# Designing an antibody Fv against a PadR family transcriptional regulator

The target is a PadR family transcriptional regulator: MGMGTEKRRGGLRYWILNLLYEKNLNGAKIMDEMEKQTMGWWRPSPGSVYPMLESMVEDGLITRLKDGKYDLTAKGKSTLETTGMRFGRTPRTVEGILGEISGFLSLLEDTVDSEIEKNERIRDQLEKLSERMLNLSRKF

The starting Fv, numbered sequentially along each chain, is: VH: EVQLVESGGGLVQPGGSLRLSCAASGFTVSSYDMHWVRQAPGKGLEWVGAINLDRGTINYADSVKGRFTISADTSKNTAYLQMNSLRAEDTAVYYCARDGDDTDHGTAAYWGQGTLVTVSS VL: DIQMTQSPSSLSASVGDRVTITCRASQVIYDFLAWYQQKPGKAPKLLIYAGSNLASGVPSRFSGSGSGTDFTLTISSLQPEDFATYYCQQTFQPPLTFGQGTKVEIK

Predicted starting complex, target first:
């Protein structure tokens, strides 16, 4: 129940630290590098990567640069040699599904901030999704 | 209930061909990593290859690359292993396996009972 | 290819013993390691995934530890049903290689 989430499962944090030790990367490039290192076997979802990046910034392990890339802090470098990171498949639970949604929203926000054109269809789609999310919340 | 049932094993001469089937139930085959793992008599496990249709991935062990082809048919909910140019060292029990919902990619949480392939003159 | 080396290849133990099996990867695989149990004539059964997570229905006497390149499966108090062959597997990149196996025998 809560025990598994508190233990932090998987090597994702350590893997991200290891990638950023080599060079500064944004979230999309981190996913690209993970896919490359697994030889195309697997690509992590935005729902796994973006919440971890946010958590690592909050923990002072990495810092987000103006161009959207991340860099290791001194704390991040010193943590690299001692922290085992675990990376599991996103569960098919409600909480896991919400995590995936949050990750895709983060990716969308990054995309909108850079170069998206005004588009009434996109706005209408976002408004409809917002209504669906609200309706879902009322079931709980 | 997740079930995997392999079929198509048998005796075949060197240089021959054989197609194994893995009939799946309780899940949609395209959404999961479907693995083939073999075990020669008295020997350890050897990963043969895997497919995930939704991710668009197909991978093979070096020992079978170019000779074996993994595929899946969503309408029949079945994975296949086409084996060509068979050799004596391909003699093994062939297992089909699926990853778990909460496990890492590549971790085989569900296994079939296996089907024996014997390559002999 | 990532080579997985198990040690020992076989061992003999008594019921109640603490059993330790090791697995070493030829390169860093972070925590992408699984352990399986196989009894004669049967398909393997998943015990541990992601280095240390107990699979559903597996008794708590089984535990996995390690990360990076060195991993350990421990059976804290061996039971009669635990006499089997144990395999590690790296799940980091294809080919998803297994260790050669460790046979645990009674006595």
């Amino acid at each position: 129940m809560g025990m598994g989430t508190e233990k932090r499962r998987g090597g994702l944090r350590y893997w991200i630290l290891n990638l950023l030790y080599e060079k500064n990367l944004n979230g999309a490039k981190i996913m690209d590098e993970m896919e490359k290192q697994t030889m195309g076997w697997w690509r992590p979802s935005p729902g796994s990567v973006y919440p971890m990046l946010e958590s690592m910034v909050e923990d002072g392990l990495i810092t987000r640069l103006k161009d959207g890339k991340y860099d290791l802090t001194a704390k991040g470098k010193s943590t690299l040699e001692t922290t085992g990171m675990r990376f599991g498949r996103t569960p098919r639970t409600v909480e896991g599904i919400l995590g995936e949604i949050s990750g895709f929203l983060s990716l969308l926000e990054d995309t909108v901030d850079s170069e998206i054109e005004k588009n009434e269809r996109i706005r209408d789609q976002l408004e409809k999704l917002s209504e669906r999310m609200l309706n879902l919340s009322r079931k709980f | 209930e997740v079930q995997l049932v392999e079929s198509g094993g048998g005796l075949v001469q060197p240089g021959g061909s054989l197609r194994l089937s893995c009939a799946a139930s309780g899940f949609t085959v395209s959404s999961y990593d479907m693995h083939w793992v073999r075990q020669a008599p008295g020997k350890g496990l050897e990963w043969v290859g895997a497919i995930n249709l939704d991710r668009g991935t197909i991978n093979y062990a070096d020992s079978v690359k170019g000779r074996f082809t993994i595929s899946a048919d969503t309408s029949k909910n079945t994975a296949y292993l086409q084996m060509n140019s068979l050799r004596a060292e391909d003699t093994a029990v062939y297992y089909c396996a699926r990853d778990g919902d909460d496990t890492d990619h590549g971790t085989a949480a569900y296994w079939g009972q296996g089907t024996l392939v014997t390559v002999s003159s | 290819d990532i080579q997985m080396t198990q040690s020992p290849s076989s061992l003999s133990a008594s019921v109640g013993d603490r059993v330790t099996i090791t697995c070493r990867a030829s390169q860093v695989i972070y925590d992408f390691l699984a352990w399986y149990q196989q009894k004669p004539g049967k398909a393997p059964k998943l015990l541990i995934y992601a280095g240390s997570n107990l699979a559903s229905g597996v008794p708590s006497r089984f535990s996995g530890s390690g990360s990076g390149t060195d991993f350990t499966l421990t059976i804290s108090s061996l039971q009669p049903e635990d006499f089997a062959t144990y395999y590690c597997q790296q799940t980091f990149q294809p080919p998803l290689t297994f260790g050669q196996g460790t046979k645990v025998e009674i006595k």

All structures and outcomes here come from computation, not laboratory measurement.

## 1. Heavy-chain Tyr32Phe and Gly100Ala, light-chain Phe92Gln

Heavy-chain Tyr32 (CDR-H1) and Gly100 (CDR-H3) only graze target Arg89, with Tyr32 also near Arg92. Light-chain Phe92 (CDR-L3) rests against target Trp15, Gln37 and Thr38.

The predicted loss is large, and the starting design remains the reference. The variant has no reliable docked structure. Replacing a well-packed ring with a polar amide is a plausible cause, but either heavy-chain mutation could contribute.

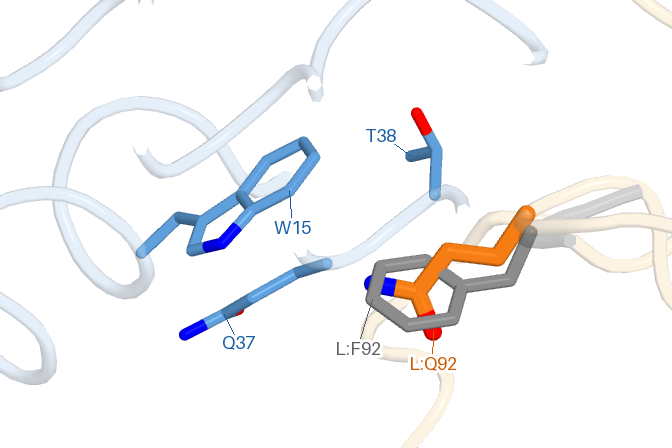
Light-chain Phe92Gln, overlaid on the reference pose near target Trp15, Gln37 and Thr38, with the old side chain gray, the new one orange and target residues blue. Only one of the repeated predictions is pictured each time, with dashes for its possible hydrogen bonds; the discussion ignores those that don't recur across predictions.

## 2. Heavy-chain Asp33Ala and His105Pro, light-chain Gln93Ile

Heavy-chain Asp33 (CDR-H1) skims target Trp41 and Arg89, while His105 (CDR-H3) packs against target Trp41 and Trp42 and hydrogen-bonds to the latter. Light-chain Gln93 (CDR-L3) hydrogen-bonds to the backbone of target Gln37 and lies against Thr38 and Met39.

The predicted effect is neutral, so the reference stays. In a shifted pose, Pro105 keeps only the Trp42 packing and Ile93 makes little contact. Ala33 now packs against Trp41, and heavy-chain Arg55 forms a salt bridge with target Glu35, so gains may offset losses.

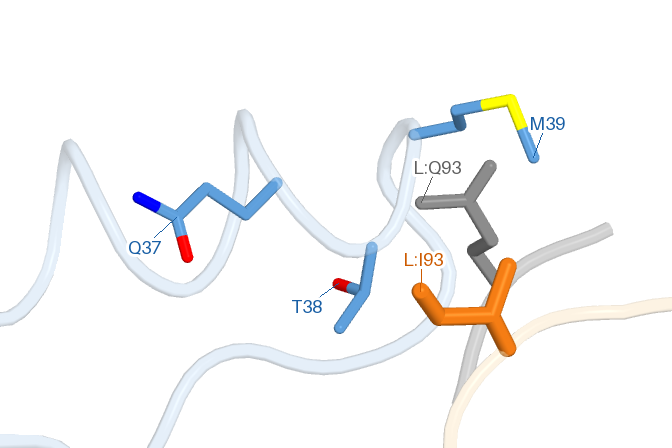
Light-chain Gln93Ile beside target Gln37, Thr38 and Met39.

## 3. Light-chain Pro94Gly and Leu96Phe

Both original CDR-L3 residues pack against target Trp41.

The modelled interaction gets weaker, and the pair is dropped. Phe96 still meets Trp41, but Gly94 hardly does. Heavy-chain His35 also loses its Trp41 contact, and light-chain Tyr30 its hydrogen bond to target Asn18. A flexible glycine and a bulkier ring probably distort the pocket around the tryptophan.

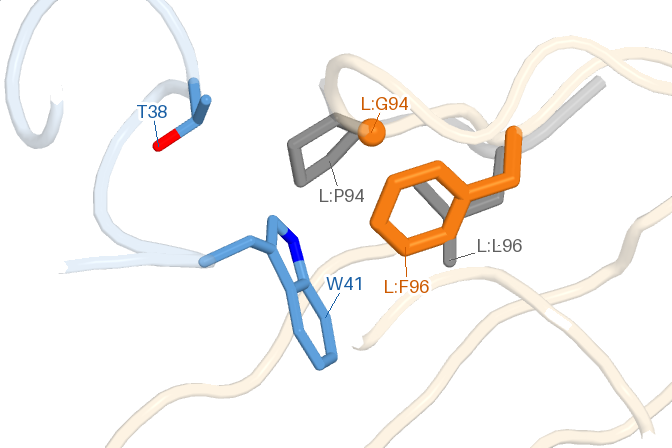
Light-chain Pro94Gly and Leu96Phe with target Thr38 and Trp41.

## 4. Light-chain Ser52Gln, Thr91Leu and Pro94Trp

Ser52 (CDR-L2) has no lasting target contact. In CDR-L3, Thr91 brushes target Trp41 and Pro94 sits against it.

This variant brings a large predicted loss and is set aside. No dependable pose emerges, but two larger side chains beside Trp41 may leave it too little room.

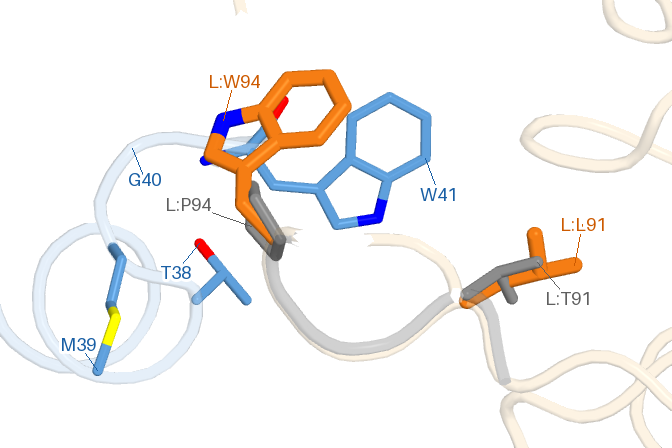
Light-chain Pro94Trp and Thr91Leu near target Thr38, Met39, Gly40 and Trp41.

## 5. Heavy-chain Asp104Met, light-chain Gly51Ala and Thr91Val

Heavy-chain Asp104 (CDR-H3) grazes target Phe87. Light-chain Gly51 (CDR-L2) makes no steady contact, and Thr91 lightly touches target Trp41.

Predicted binding is about the same, leaving the reference unchanged. The pose moves: Met104 skims target Arg8, Ala51 stays free, and the Val91 backbone hydrogen-bonds to Trp41. Valine is close to threonine in size and shape, which may explain why it fits here.

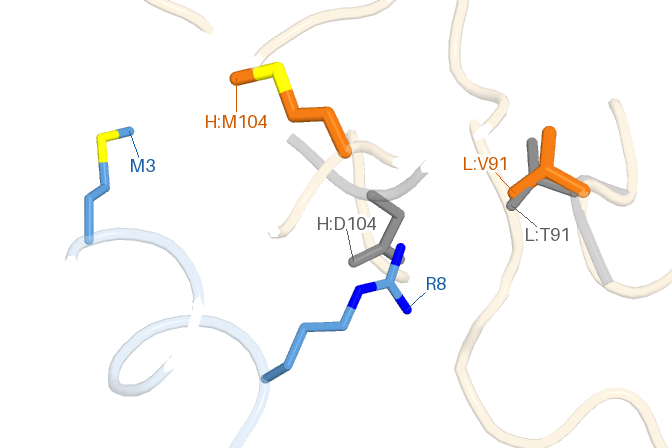
Heavy-chain Asp104Met and light-chain Thr91Val with target Met3 and Arg8, the old binder overlaid on the new pose.

## 6. Heavy-chain Asp101Thr, light-chain Gly51Pro

Heavy-chain Asp101 (CDR-H3) has a marginal contact with target Arg89, and light-chain Gly51 has no steady partner.

The prediction hardly moves, and neither mutation is kept. Neither new residue engages the target, suggesting that both positions are peripheral.

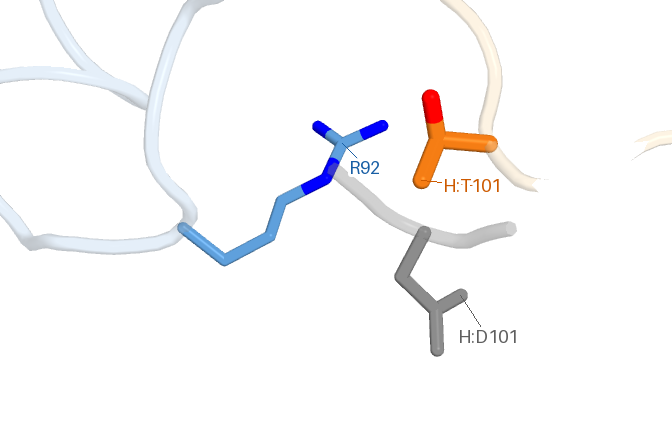
Heavy-chain Asp101Thr near target Arg92.

## 7. Heavy-chain Asn59Arg and Asp104Met

Asn59 (CDR-H2) only just reaches target Trp41, and Asp104 only just reaches target Phe87.

The result is a predicted gain, and this variant becomes the reference. In a shifted pose, Arg59 packs against Trp41 and hydrogen-bonds to the backbone of target Met39, while Met104 has no steady contact. Heavy-chain His105 gains a bond to the Trp41 backbone, and light-chain Phe32 meets target Trp42. Arginine, with its long stem and hydrogen-bonding tip, is the likelier contributor, although it is not tested alone.

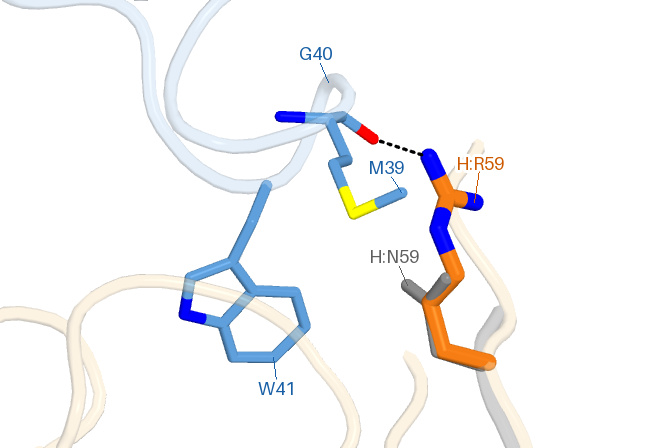
Heavy-chain Asn59Arg with target Met39, Gly40 and Trp41, the old binder overlaid on the new pose.

## 8. Heavy-chain Asp33Ile and Asp54Lys, light-chain Gln93Tyr

Heavy-chain Asp33 grazes target Trp41, and Asp54 (CDR-H2) has no lasting contact. Light-chain Gln93 bonds to the backbone of target Gln37 and packs against Thr38 and Met39.

The modelled interaction gets stronger, and all three mutations enter the reference. Ile33 packs against Trp41, while Tyr93 gives up the hydrogen bond but keeps the packing. Lys54 stays free, and heavy-chain Arg55 gains a salt bridge to target Glu35. A hydrocarbon plausibly suits the tryptophan ring better than a carboxylate does, but the credit cannot be divided.

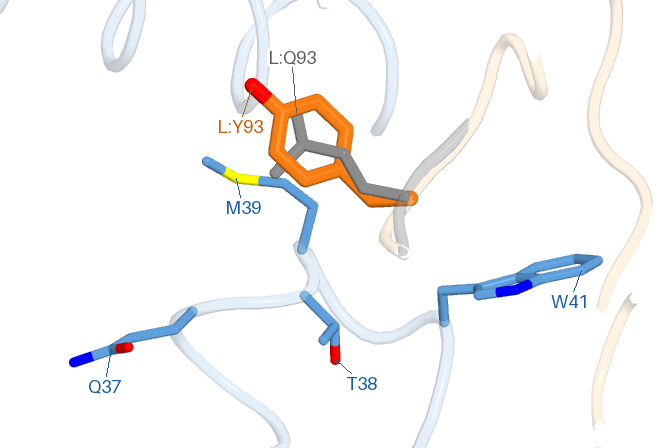
Light-chain Gln93Tyr with target Gln37, Thr38, Met39 and Trp41, the old binder overlaid on the new pose.

## 9. Heavy-chain Asp101Gly, light-chain Gly51Ala and Ala55Gln

Neither heavy-chain Asp101 nor the two CDR-L2 residues make steady contact with the target.

No real change is predicted, and the reference stands. The replacements also stay clear of the target, which probably explains their tolerance. The backbone of heavy-chain Thr103 picks up a hydrogen bond to target Arg9, without evident benefit.

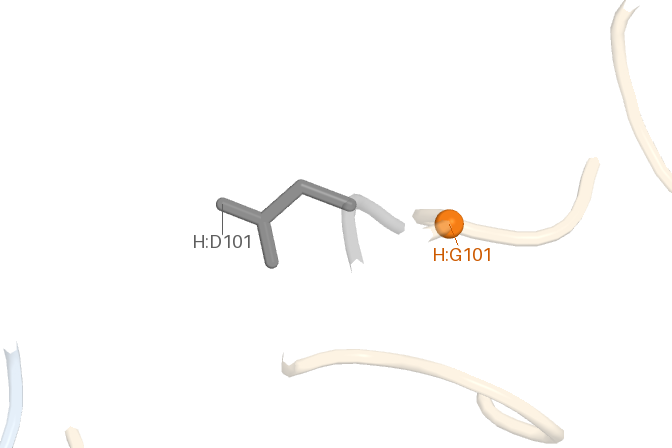
Heavy-chain Asp101Gly, with no target residue close enough to draw.

## 10. Heavy-chain Arg59Asn, light-chain Thr91Val and Tyr93Arg

In the current reference, heavy-chain Arg59 bonds to the target Met39 backbone, packs against Trp41 and Leu107, and forms a salt bridge with Asp110. The light-chain Thr91 backbone bonds to target Trp41, and Tyr93 lies against Thr38 and Met39.

The predicted effect is strongly negative, so the variant is discarded. Val91 and Arg93 preserve the contacts at their positions, with Arg93 adding a bond to the target Gln37 backbone. Asn59, however, loses its hold, the pose shifts, and heavy-chain Lys65 parts from target Ser106 and Glu109. This points to Arg59 as an anchor, though Arg93 may share the blame.

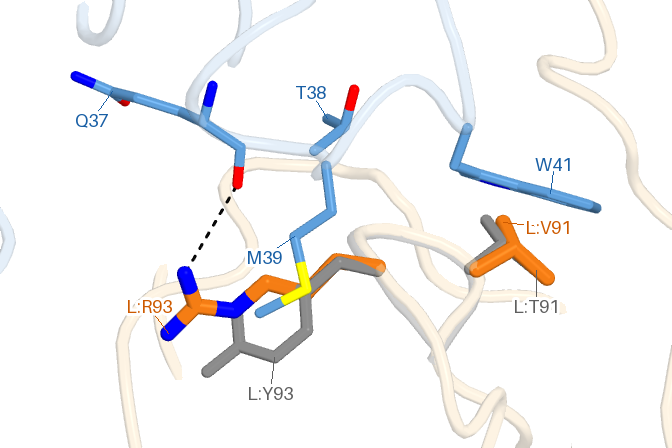
Light-chain Tyr93Arg and Thr91Val with target Gln37, Thr38, Met39 and Trp41, the old binder overlaid on the new pose.

## 11. Heavy-chain Arg55Tyr, light-chain Phe92Tyr

Heavy-chain Arg55 (CDR-H2) pairs with target Glu35 and bonds to the Gly40 backbone. Light-chain Phe92 packs against target Trp15, Gln37 and Thr38.

Together these mutations are expected to hurt badly, and the reference is retained. Tyr55 rests against target Glu35 and Arg43 but cannot form the salt bridge. Tyr92 keeps most of its packing and hydrogen-bonds to Gln37, while heavy-chain His105 loses its grip on target Trp41. The missing charge is a likely cause, although the added hydroxyl at position 92 cannot be excluded.

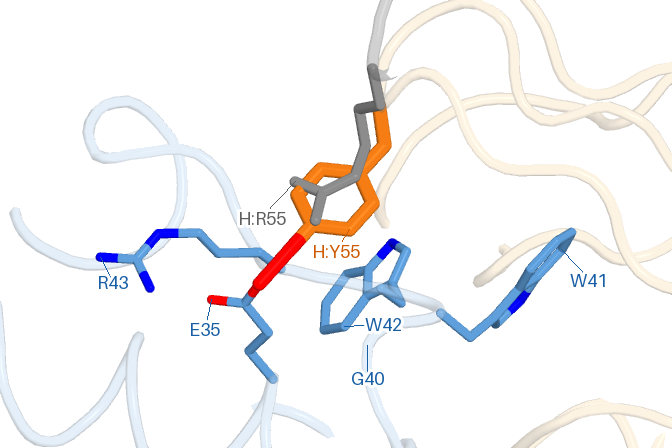
Heavy-chain Arg55Tyr among target Glu35, Gly40, Trp41, Trp42 and Arg43.

## 12. Heavy-chain Ala50Pro and Thr103Gln, light-chain Phe32Val

Heavy-chain Ala50 (CDR-H2) brushes target Trp41, and Thr103 (CDR-H3) brushes target Arg9. Light-chain Phe32 (CDR-L1) nestles against target Leu12, Trp15 and Trp42.

The modelled interaction gets much weaker, and nothing is carried forward. In the altered pose, Pro50 packs against Trp41, Gln103 grazes target Ser48, and Val32 reaches only Trp15. Valine seems too small to span this hydrophobic patch, and proline may also strain the heavy-chain backbone.

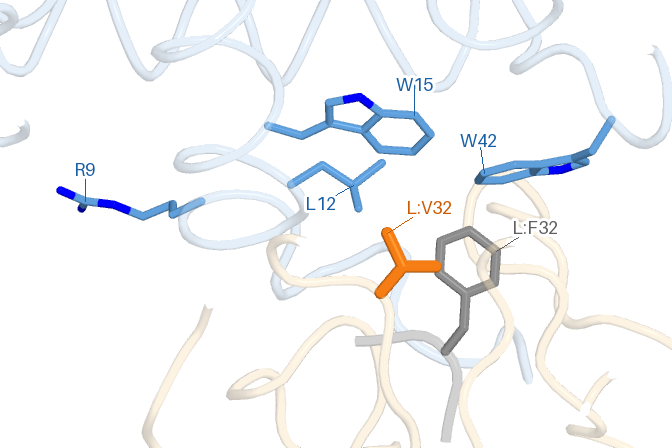
Light-chain Phe32Val with target Arg9, Leu12, Trp15 and Trp42.

## 13. Heavy-chain Asp101Gly and Asp102Gly, light-chain Thr91Val

In CDR-H3, Asp101 has no steady partner and Asp102 skims target Trp42. Light-chain Thr91 bonds through its backbone to target Trp41.

The predicted effect is positive, making this the new reference. Neither glycine holds the target, and Val91 keeps the same bond, so direct contacts do not explain the gain. Elsewhere, light-chain Asp31 bonds to the target Gly11 backbone and Phe32 reaches target Arg9. Asp101Gly and Thr91Val each appear in earlier neutral variants, so Asp102Gly or the combination may matter, perhaps by letting the loop relax.

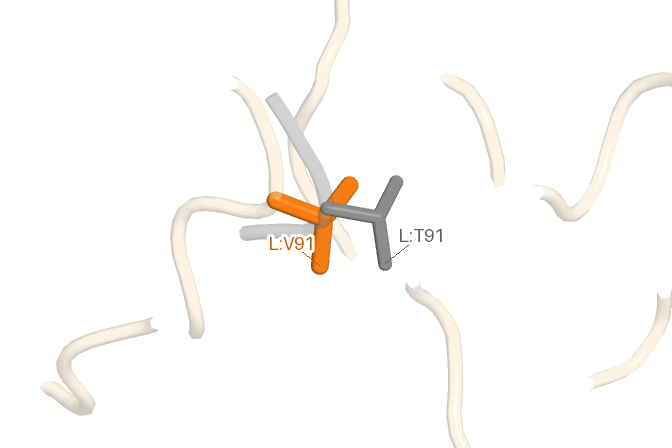
Light-chain Thr91Val, shown without target residues.

## 14. Heavy-chain Gly106Gln, light-chain Val91Ile and Pro94Glu

All three original residues border target Trp41: heavy-chain Gly106 (CDR-H3) grazes it, the light-chain Val91 backbone bonds to it, and Pro94 packs against it.

A large predicted loss follows, and the reference holds. No trustworthy pose is found. Extra bulk and a negative charge around the tryptophan are plausible causes that cannot be separated.

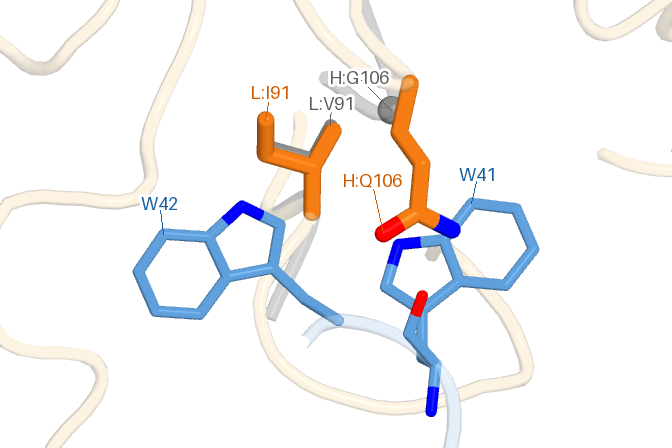
Heavy-chain Gly106Gln and light-chain Val91Ile near target Trp41 and Trp42, overlaid on the reference pose.

## The resulting design and the target's preferences

Variant 13 is the best overall, with a confidently modelled interface and a large predicted gain over the start. It carries heavy-chain Asp33Ile, Asp54Lys, Asn59Arg, Asp101Gly, Asp102Gly and Asp104Met, plus light-chain Thr91Val and Gln93Tyr.

Its sequence is: VH: EVQLVESGGGLVQPGGSLRLSCAASGFTVSSYIMHWVRQAPGKGLEWVGAINLKRGTIRYADSVKGRFTISADTSKNTAYLQMNSLRAEDTAVYYCARDGGGTMHGTAAYWGQGTLVTVSS VL: DIQMTQSPSSLSASVGDRVTITCRASQVIYDFLAWYQQKPGKAPKLLIYAGSNLASGVPSRFSGSGSGTDFTLTISSLQPEDFATYYCQQVFYPPLTFGQGTKVEIK

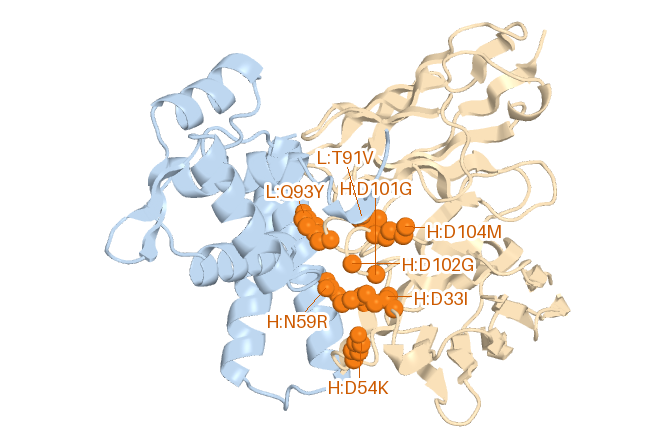
The whole final complex, with the target pale blue, the binder pale orange and side chains that differ from the start as orange spheres.

The predictions favor a snug, largely nonpolar pocket for target Trp41, lined by heavy-chain Ile33, His35 and His105 and light-chain Pro94 and Leu96. They favor aromatic rings alongside it: light-chain Phe32 against target Leu12, Trp15 and Trp42, Phe92 against Trp15 and Thr38, and Tyr93 against Thr38 and Met39. They also favor long, positive side chains facing the target's acids, with heavy-chain Arg55 at Glu35, Arg59 at Asp110, and framework Lys65 at Glu109 and Asp110.

Because the mutations come in groups, the warnings are inferences. The predictions argue against removing either arginine, replacing light-chain Phe32, Phe92 or Pro94, or putting anything larger than valine at light-chain position 91. Heavy-chain position 101 and light-chain position 51 appear tolerant, but offer little by themselves.